User: The target is Xenopus laevis small ubiquitin-related modifier 1-B: MSDQEAKPSSEDLGDKKEGGDYIKLKVIGQDSSEIHFKVKMTTHLKKLKESYCQRQGVPMNSLRFLFEGQRISDHQTPKELGMEEEDVIEVYQEQTGG

The starting binder is this antibody Fv: VH: QVQLQESGPGLVKPSETLSLTCTVSGFSIDDSVLHWVRQAPGKGLEWLGVIIGGENPYYNTPFTSRLTISVDTSKNQFSLKLSSVTAADTAVYYCARHASFGFDHWGQGTLVTVSS VL: EIVLTQSPDFQSVTPKEKVTITCRASQSVGKLLHWYQQKPDQSPKLLIKHASKLESGIPSRFSGSGSGTDFTLTINSLEAEDAATYYCQQYHNNSLTFGQGTKLEIK

A model of the two together, with the target as the first chain:
């Protein structure tokens, strides 16, 4: 079962009405499936990770999220990581046994 | 400060196993995605395989029966073993670090010659 | 497997000229297409990621464009140091491929 280049769904993580800088991030799994998130530059990326895992029906600790080759920690924000519009987050399975 | 360095024998006899090690610094193998790529003299780049998070290898289809990629986290190294080599396996071998579906850092490369 | 076909295989160029290299994918890769420069006896060097995003430290005379299956690397006002072999690369469904390479030489 492969979720491929069908039009990516888009999720808004909640803060549209507060003003502030938002960016669209592309979250791409090992199967090349793609989900888009709009996040505020100061939002802790734990919120994105939780939303993605809930959508996929898997526990938070089963996936790893990478930006520019580095694992994203729950407390990090797009601003701290220097993320920009249309930046890509890669998602892989965590190590077995975890 | 990110560095990758390949090491291993430069000469391997046909039918034997080619064995290389990549020593990394400036990042953790457990938090990374790492690849082996090779280039025969005068030819293009050929992807061999990847290891994700230090545990999950995936191999390019032609190599699935001969290739093993493994990790030694205590030494901050990952390794390549390619069995039953022939002259066609003569190449420069690179280790490389994955970023955003591409490679942002490469080792210097090491030439391995398969010859009697 | 997604096959990447570059054109041309080889080009002899004069400094200051505009140079265009193409890469065609056998199926769509969206914008996940990367370009590398490799000089003789050196490791490849990432130039462009995601079809058009210039890697830090790469001169602005390099640019990339395209989406889906057709991609272009452009060198505006070629310099002598740009003589090298150029590769496109994609990674889709745990399968990674390179184009066959385009060699640029200075006349």
């Amino acid at each position: 079962m492969s979720d491929q280049e069908a039009k990516p769904s888009s999720e808004d993580l909640g803060d549209k009405k507060e003003g502030g800088d938002y960016i669209k991030l592309k979250v791409i799994g090992q199967d090349s499936s793609e989900i888009h998130f709009k996040v505020k530059m100061t939002t802790h990326l734990k919120k994105l990770k939780e939303s993605y895992c809930q959508r996929q029906g898997v526990p938070m600790n089963s996936l790893r999220f990478l930006f520019e080759g580095q694992r994203i920690s729950d407390h990090q924000t797009p601003k701290e990581l220097g993320m920009e519009e249309e930046d890509v987050i890669e998602v892989y399975q965590e190590q077995t046994g975890g | 400060q990110v560095q990758l360095q390949e090491s291993g024998p430069g000469l391997v006899k046909p039918s034997e196993t080619l064995s290389l090690t990549c020593t990394v610094s400036g990042f953790s193998i457990d938090d990374s995605v790492l690849h082996w790529v090779r280039q025969a003299p005068g030819k293009g780049l050929e992807w061999l395989g990847v290891i994700i998070g230090g545990e999950n290898p995936y191999y390019n289809t032609p190599f699935t029966s001969r290739l093993t990629i493994s990790v030694d986290t205590s030494k901050n190294q990952f390794s390549l073993k390619l069995s039953s080599v022939t002259a066609a396996d003569t190449a420069v071998y690179y280790c490389a670090r994955h970023a955003s579906f591409g490679f942002d850092h490469w080792g210097q490369g090491t030439l391995v010659t398969v010859s009697s | 497997e997604i096959v990447l076909t570059q054109s041309p295989d080889f080009q002899s160029v004069t400094p200051k000229e505009k140079v265009t290299i193409t890469c065609r994918a056998s199926q769509s890769v969206g914008k996940l297409l990367h370009w590398y420069q490799q000089k003789p006896d050196q490791s490849p060097k990432l130039l462009i990621k995601h079809a058009s995003k210039l890697e830090s430290g790469i001169p602005s005379r390099f640019s990339g464009s395209g989406s889906g299956t057709d991609f272009t690397l452009t060198i505006n006002s070629l310099e002598a140091e740009d003589a090298a072999t150029y590769y496109c690369q994609q990674y889709h469904n745990n399968s990674l491929t390179f184009g066959q390479g385009t060699k640029l030489e200075i006349k």

What site does it cover?

Advisor: A patch of strands and loops where target Ile28, Val88 and Tyr92 lie among acidic Glu68, Asp87 and Glu90 and basic Arg64 and Arg71. All structures and outcomes here are computed, not measured. Binder residues are marked HC (heavy chain) or LC (light chain) and numbered sequentially along each chain.

User: Is changing HC glycine 53 to tryptophan, arginine 97 to histidine and serine 100 to tyrosine bad news for binding?

Advisor: Neither good nor bad, by prediction, so the start remains the current lead. The new rings rest against target Arg64, Leu66, Arg71, Gly69 and Glu68, but the binder shifts and HC Ile52 leaves target Tyr92. Gains and losses may cancel.

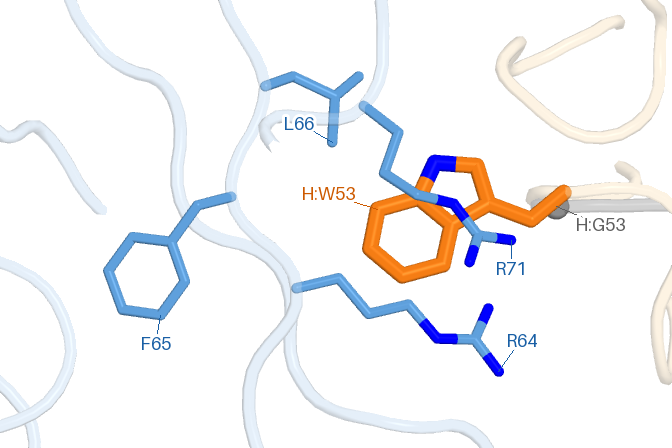
HC glycine 53 (gray) to tryptophan (orange), with target Arg64, Leu66 and Arg71 (blue). Each close-up shows one of several predicted models, with close polar atoms joined by dashes; the text goes by what most predictions agree on, which may be fewer bonds.

User: Should a variant with HC aspartate 31 to glutamate and serine 100 to lysine bind worse than the current lead?

Advisor: Yes, it is predicted to be far worse. In the current lead, HC Asp31 forms a salt bridge with target Arg71, and the HC Ser100 backbone hydrogen-bonds to target Glu90. The variant cannot be placed reliably, so the cause is unclear.

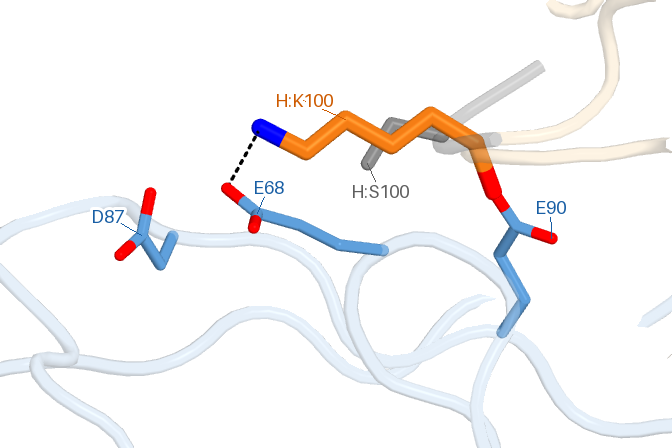
HC serine 100 to lysine, with target Glu68, Asp87 and Glu90.

User: True or false: HC alanine 99 to asparagine plus aspartate 104 to tyrosine strengthens binding.

Advisor: False; predicted binding gets much weaker. HC Ala99 sits against target Glu68, while HC Asp104 has no lasting target contact. Asparagine may be too large there, but no dependable structure shows it.

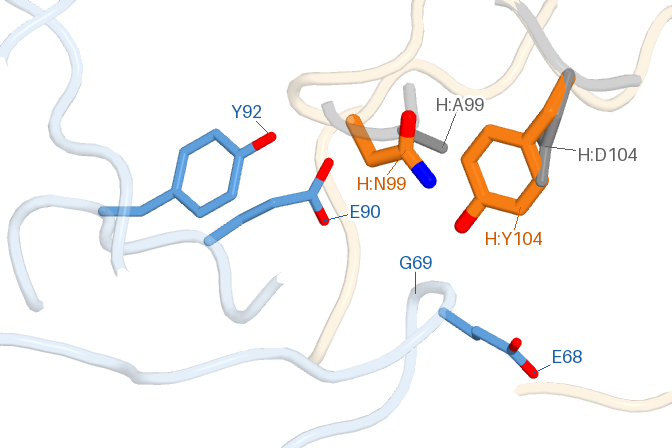
HC alanine 99 to asparagine and aspartate 104 to tyrosine, with target Glu68, Gly69 and Glu90.

User: With HC aspartate 30 to serine and aspartate 31 to glutamine, is the binder stronger or weaker?

Advisor: Weaker, as modelled. HC Ser30 keeps the backbone hydrogen bond to target Arg64. Neutral HC Gln31 trades the salt bridge with target Arg71 for a bond between backbones. Removing negative charge beside these arginines may be the cost.

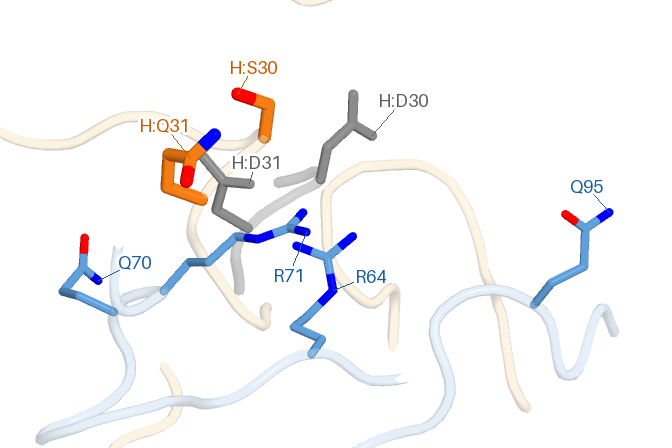
HC aspartate 30 to serine and aspartate 31 to glutamine, with target Arg64 and Arg71.

User: Is it true that HC glutamate 55 to isoleucine plus LC tyrosine 91 to phenylalanine leaves binding unaffected?

Advisor: No, predicted binding rises, and this becomes the current lead. HC Ile55 leans on target Gln95 just as glutamate does, and either ring at LC 91 only grazes target Tyr92. Shedding polar groups may make burial easier, but the contacts do not explain the gain.

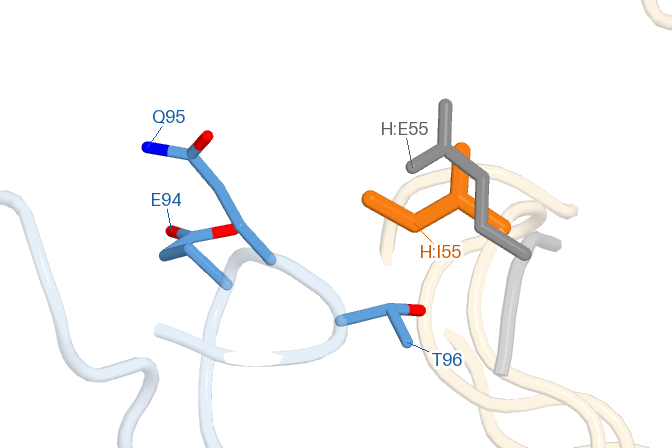
HC glutamate 55 to isoleucine, with target Glu94, Gln95 and Thr96.

User: Is it bad news to change HC aspartate 31 to glutamine, HC alanine 99 to serine and LC histidine 92 to threonine?

Advisor: No, predicted binding is similar, and the current lead stays. The salt bridge to target Arg71 goes, and contacts with target Glu68 and Ser32 loosen. New backbone bonds to target Arg71 and Gln30 may compensate.

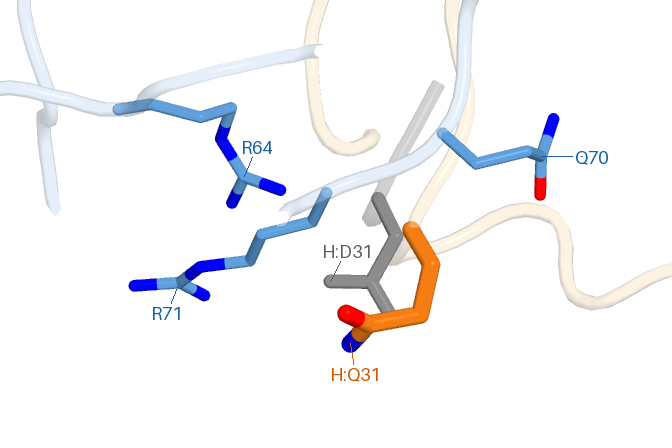
HC aspartate 31 to glutamine, with target Arg64, Gln70 and Arg71.

User: Should the variant with HC aspartate 30 to serine, serine 32 to alanine and glycine 53 to leucine bind worse?

Advisor: No, it is expected to bind about the same, and is not kept. HC Ser30 loses the backbone bond to target Arg64, but HC Leu53 now lies against that arginine. HC Asp31 also switches its salt bridge there from target Arg71, suggesting an even trade.

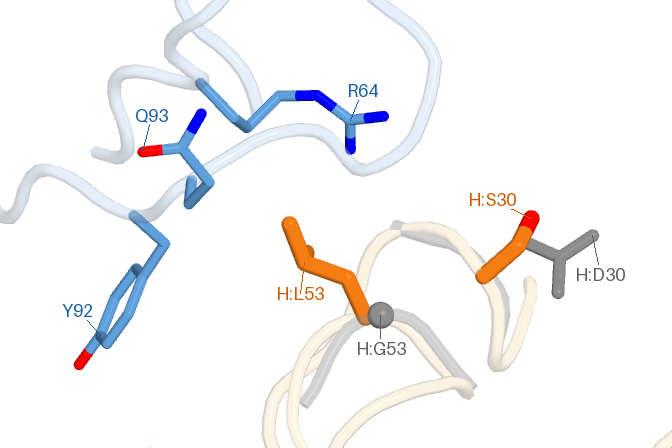
HC glycine 53 to leucine and aspartate 30 to serine, with target Arg64, Tyr92 and Gln93.

User: True or false: changing HC aspartate 30 to serine, serine 32 to alanine and asparagine 56 to threonine strengthens binding.

Advisor: False; computed binding weakens. HC Thr56 hydrogen-bonds to target Gln95, replacing asparagine's bond to the target Gln93 backbone. The binder shifts, losing the bond to target Arg64 and the salt bridge to target Arg71, which may outweigh the gains.

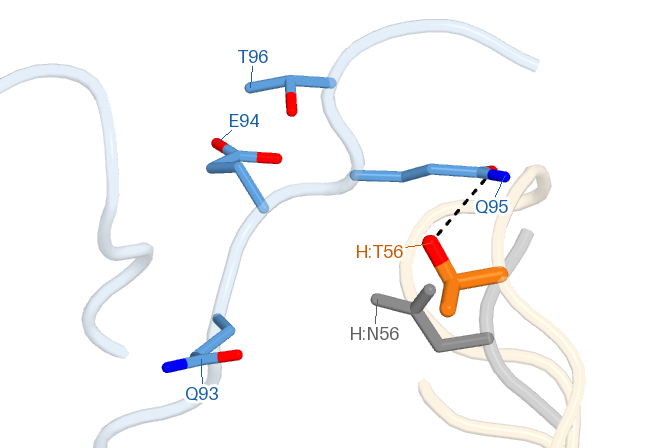
HC asparagine 56 to threonine, with target Gln93 and Gln95.

User: With HC tyrosine 58 to asparagine, HC phenylalanine 101 to asparagine and LC asparagine 94 to phenylalanine, is binding stronger or weaker?

Advisor: Far weaker, by prediction. The changes remove side chains that hydrogen-bond to target Gln30, and the HC Phe101 ring covering target Ile28, Val88 and Glu90. Losing that hydrophobic cover is a plausible cause, though the variant's placement is uncertain.

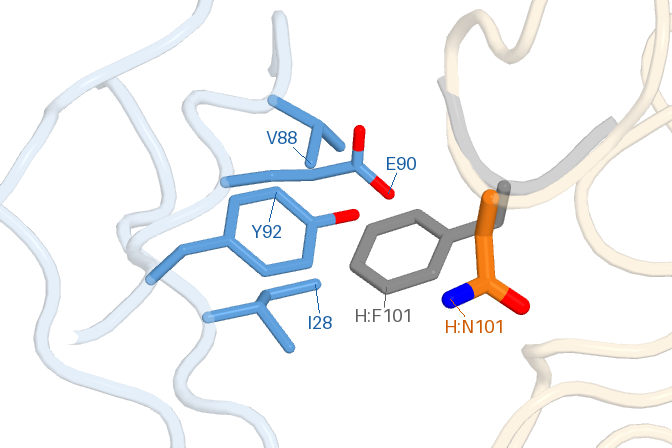
HC phenylalanine 101 to asparagine, with target Ile28, Val88 and Glu90.

User: Is binding unaffected by HC tyrosine 58 to histidine, HC histidine 98 to glutamine and LC asparagine 94 to leucine?

Advisor: Yes, essentially, as modelled, so the current lead stands. HC Gln98 preserves histidine's hydrogen bonds to target Glu90 and Tyr92. The other changes give up hydrogen bonds to target Gln30, although LC Leu94 still nestles against it.

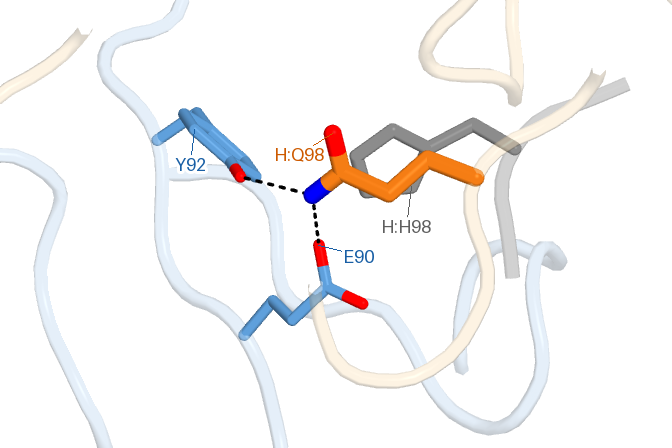
HC histidine 98 to glutamine, with target Glu90 and Tyr92.

User: Is changing HC isoleucine 55 to arginine, HC asparagine 56 to threonine and LC serine 95 to arginine bad news?

Advisor: No, the prediction is good news, and this becomes the current lead. HC Thr56 gives up the bond to target Gln93 and settles against target Gln95, which HC Arg55 only brushes. LC Arg95 makes no stable contact, while LC Phe91 closes onto target Tyr92. Added positive charge may suit the acidic target, but no single change can be credited.

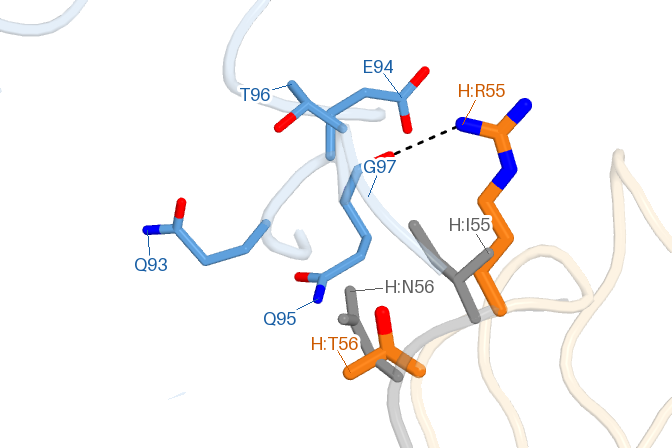
HC isoleucine 55 to arginine and asparagine 56 to threonine, with target Gln93 through Gly97.

User: Should HC aspartate 30 to serine with histidine 98 to glutamine bind worse than the current lead?

Advisor: Yes, far worse by prediction. Both positions keep their hydrogen bonds, so their own contacts explain little. Elsewhere, HC Ile52 and LC Phe91 come away from target Tyr92, and LC His92 loses its bond to target Ser32, suggesting indirect damage.

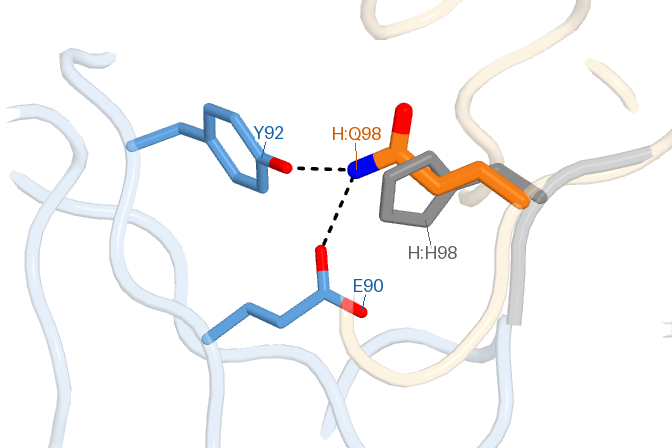
HC histidine 98 to glutamine, with target Glu90 and Tyr92.

User: True or false: HC serine 100 to arginine plus LC asparagine 94 to tryptophan strengthens binding.

Advisor: False; modelled binding falls sharply. HC Arg100 gains salt bridges to target Glu68 and Asp87, and LC Trp94 reaches target Tyr92. However, LC Lys49 loses its bridge to target Glu68, and HC Arg55 approaches target Arg64 and Arg71. Competition and repulsion between positive charges may outweigh the additions.

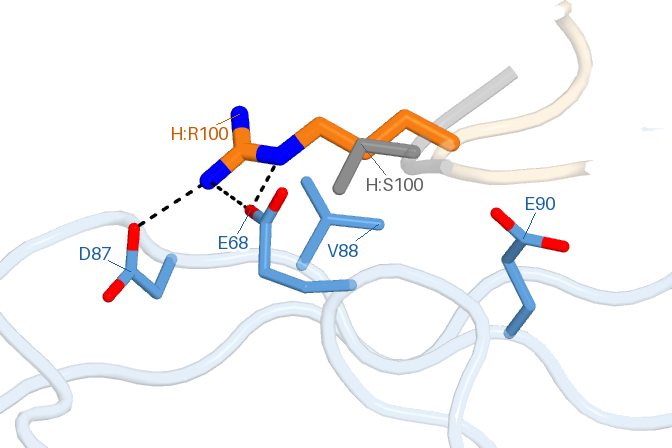
HC serine 100 to arginine, with target Glu68, Asp87 and Glu90.

User: With LC asparagine 93 to serine and asparagine 94 to tyrosine, is the binder stronger or weaker?

Advisor: Stronger, by prediction, making this the current lead. LC Ser93 turns a glancing contact with target Gln30 into hydrogen bonds. LC Tyr94 stays against that glutamine, extends to target Tyr92 and bonds to the target Gln93 backbone. A ring tipped with a hydroxyl seems suited to this partly polar surface, though either change could be responsible.

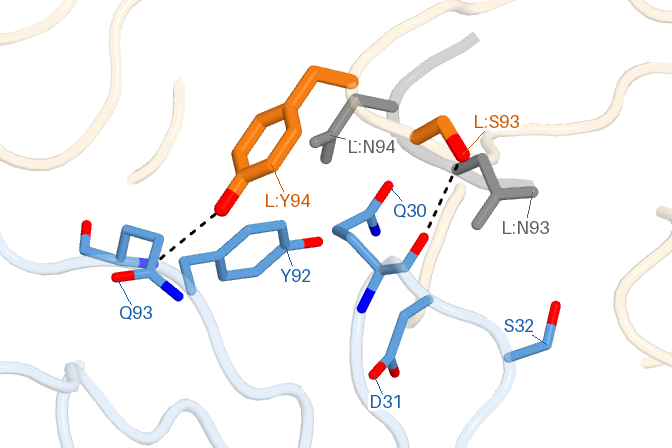
LC asparagine 93 to serine and asparagine 94 to tyrosine, with target Gln30, Tyr92 and Gln93.

User: Is it true that HC arginine 55 to glutamine plus arginine 97 to glutamate leaves binding unaffected?

Advisor: No, predicted binding drops steeply. Although near target Arg64, HC Arg55 forms a salt bridge with target Glu94 in the current lead, which glutamine cannot do. HC Glu97 gains a hydrogen bond to target Gln70 as HC Ser32 loses its own. The lost positive charge may matter.

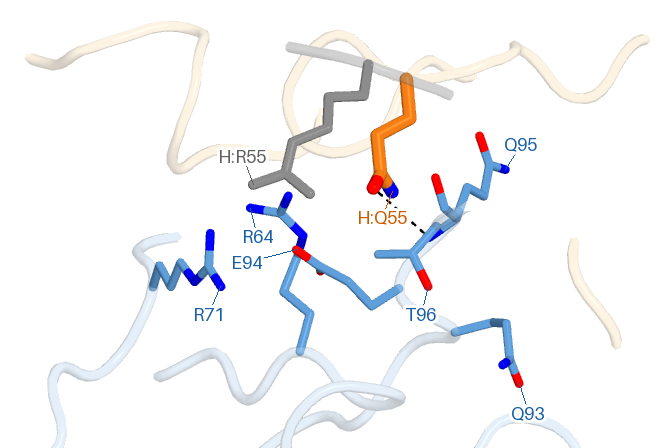
HC arginine 55 to glutamine, with target Arg64, Glu94 and Gln95.

User: Which design comes out best?

Advisor: The current lead, predicted to bind far better than the start: VH: QVQLQESGPGLVKPSETLSLTCTVSGFSIDDSVLHWVRQAPGKGLEWLGVIIGGRTPYYNTPFTSRLTISVDTSKNQFSLKLSSVTAADTAVYYCARHASFGFDHWGQGTLVTVSS VL: EIVLTQSPDFQSVTPKEKVTITCRASQSVGKLLHWYQQKPDQSPKLLIKHASKLESGIPSRFSGSGSGTDFTLTINSLEAEDAATYYCQQFHSYRLTFGQGTKLEIK

It carries HC Arg55 and Thr56, with LC Phe91, Ser93, Tyr94 and Arg95.

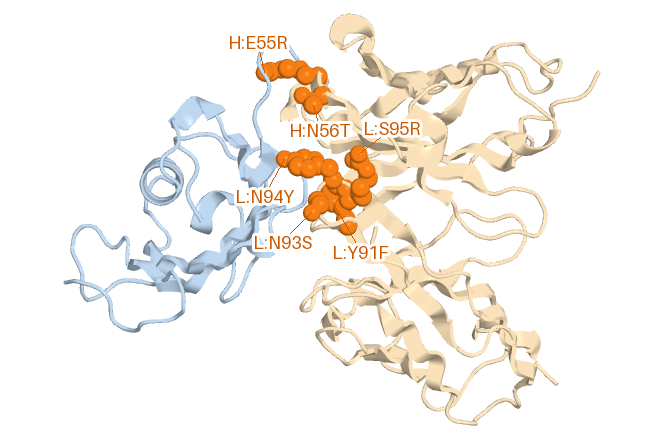
The final complex, with the target pale blue, the binder pale orange and changed side chains as orange spheres.

User: What does this target want from a binder?

Advisor: The predictions favor hydrophobic cover for target Ile28, from HC Phe101 and LC Leu32, and for target Tyr92, from HC Ile52, LC Phe91 and LC Tyr94. They favor a hydrogen-bonding side chain at HC 98 for target Glu90 and Tyr92, and serine with tyrosine at LC 93 and 94 beside target Gln30. Around these, LC Lys49, LC Lys53 and HC Arg55 pair with target Glu68, Asp87 and Glu94, while aspartates at HC 30 and 31 face the target's arginines.

They disfavor variants with a long basic side chain at HC 100, asparagine at HC 99 or 101, or the arginines at HC 55 and 97 replaced together, and no variant with HC Ser30 improves. Each warning comes from combined changes, so blame on any single position remains an inference.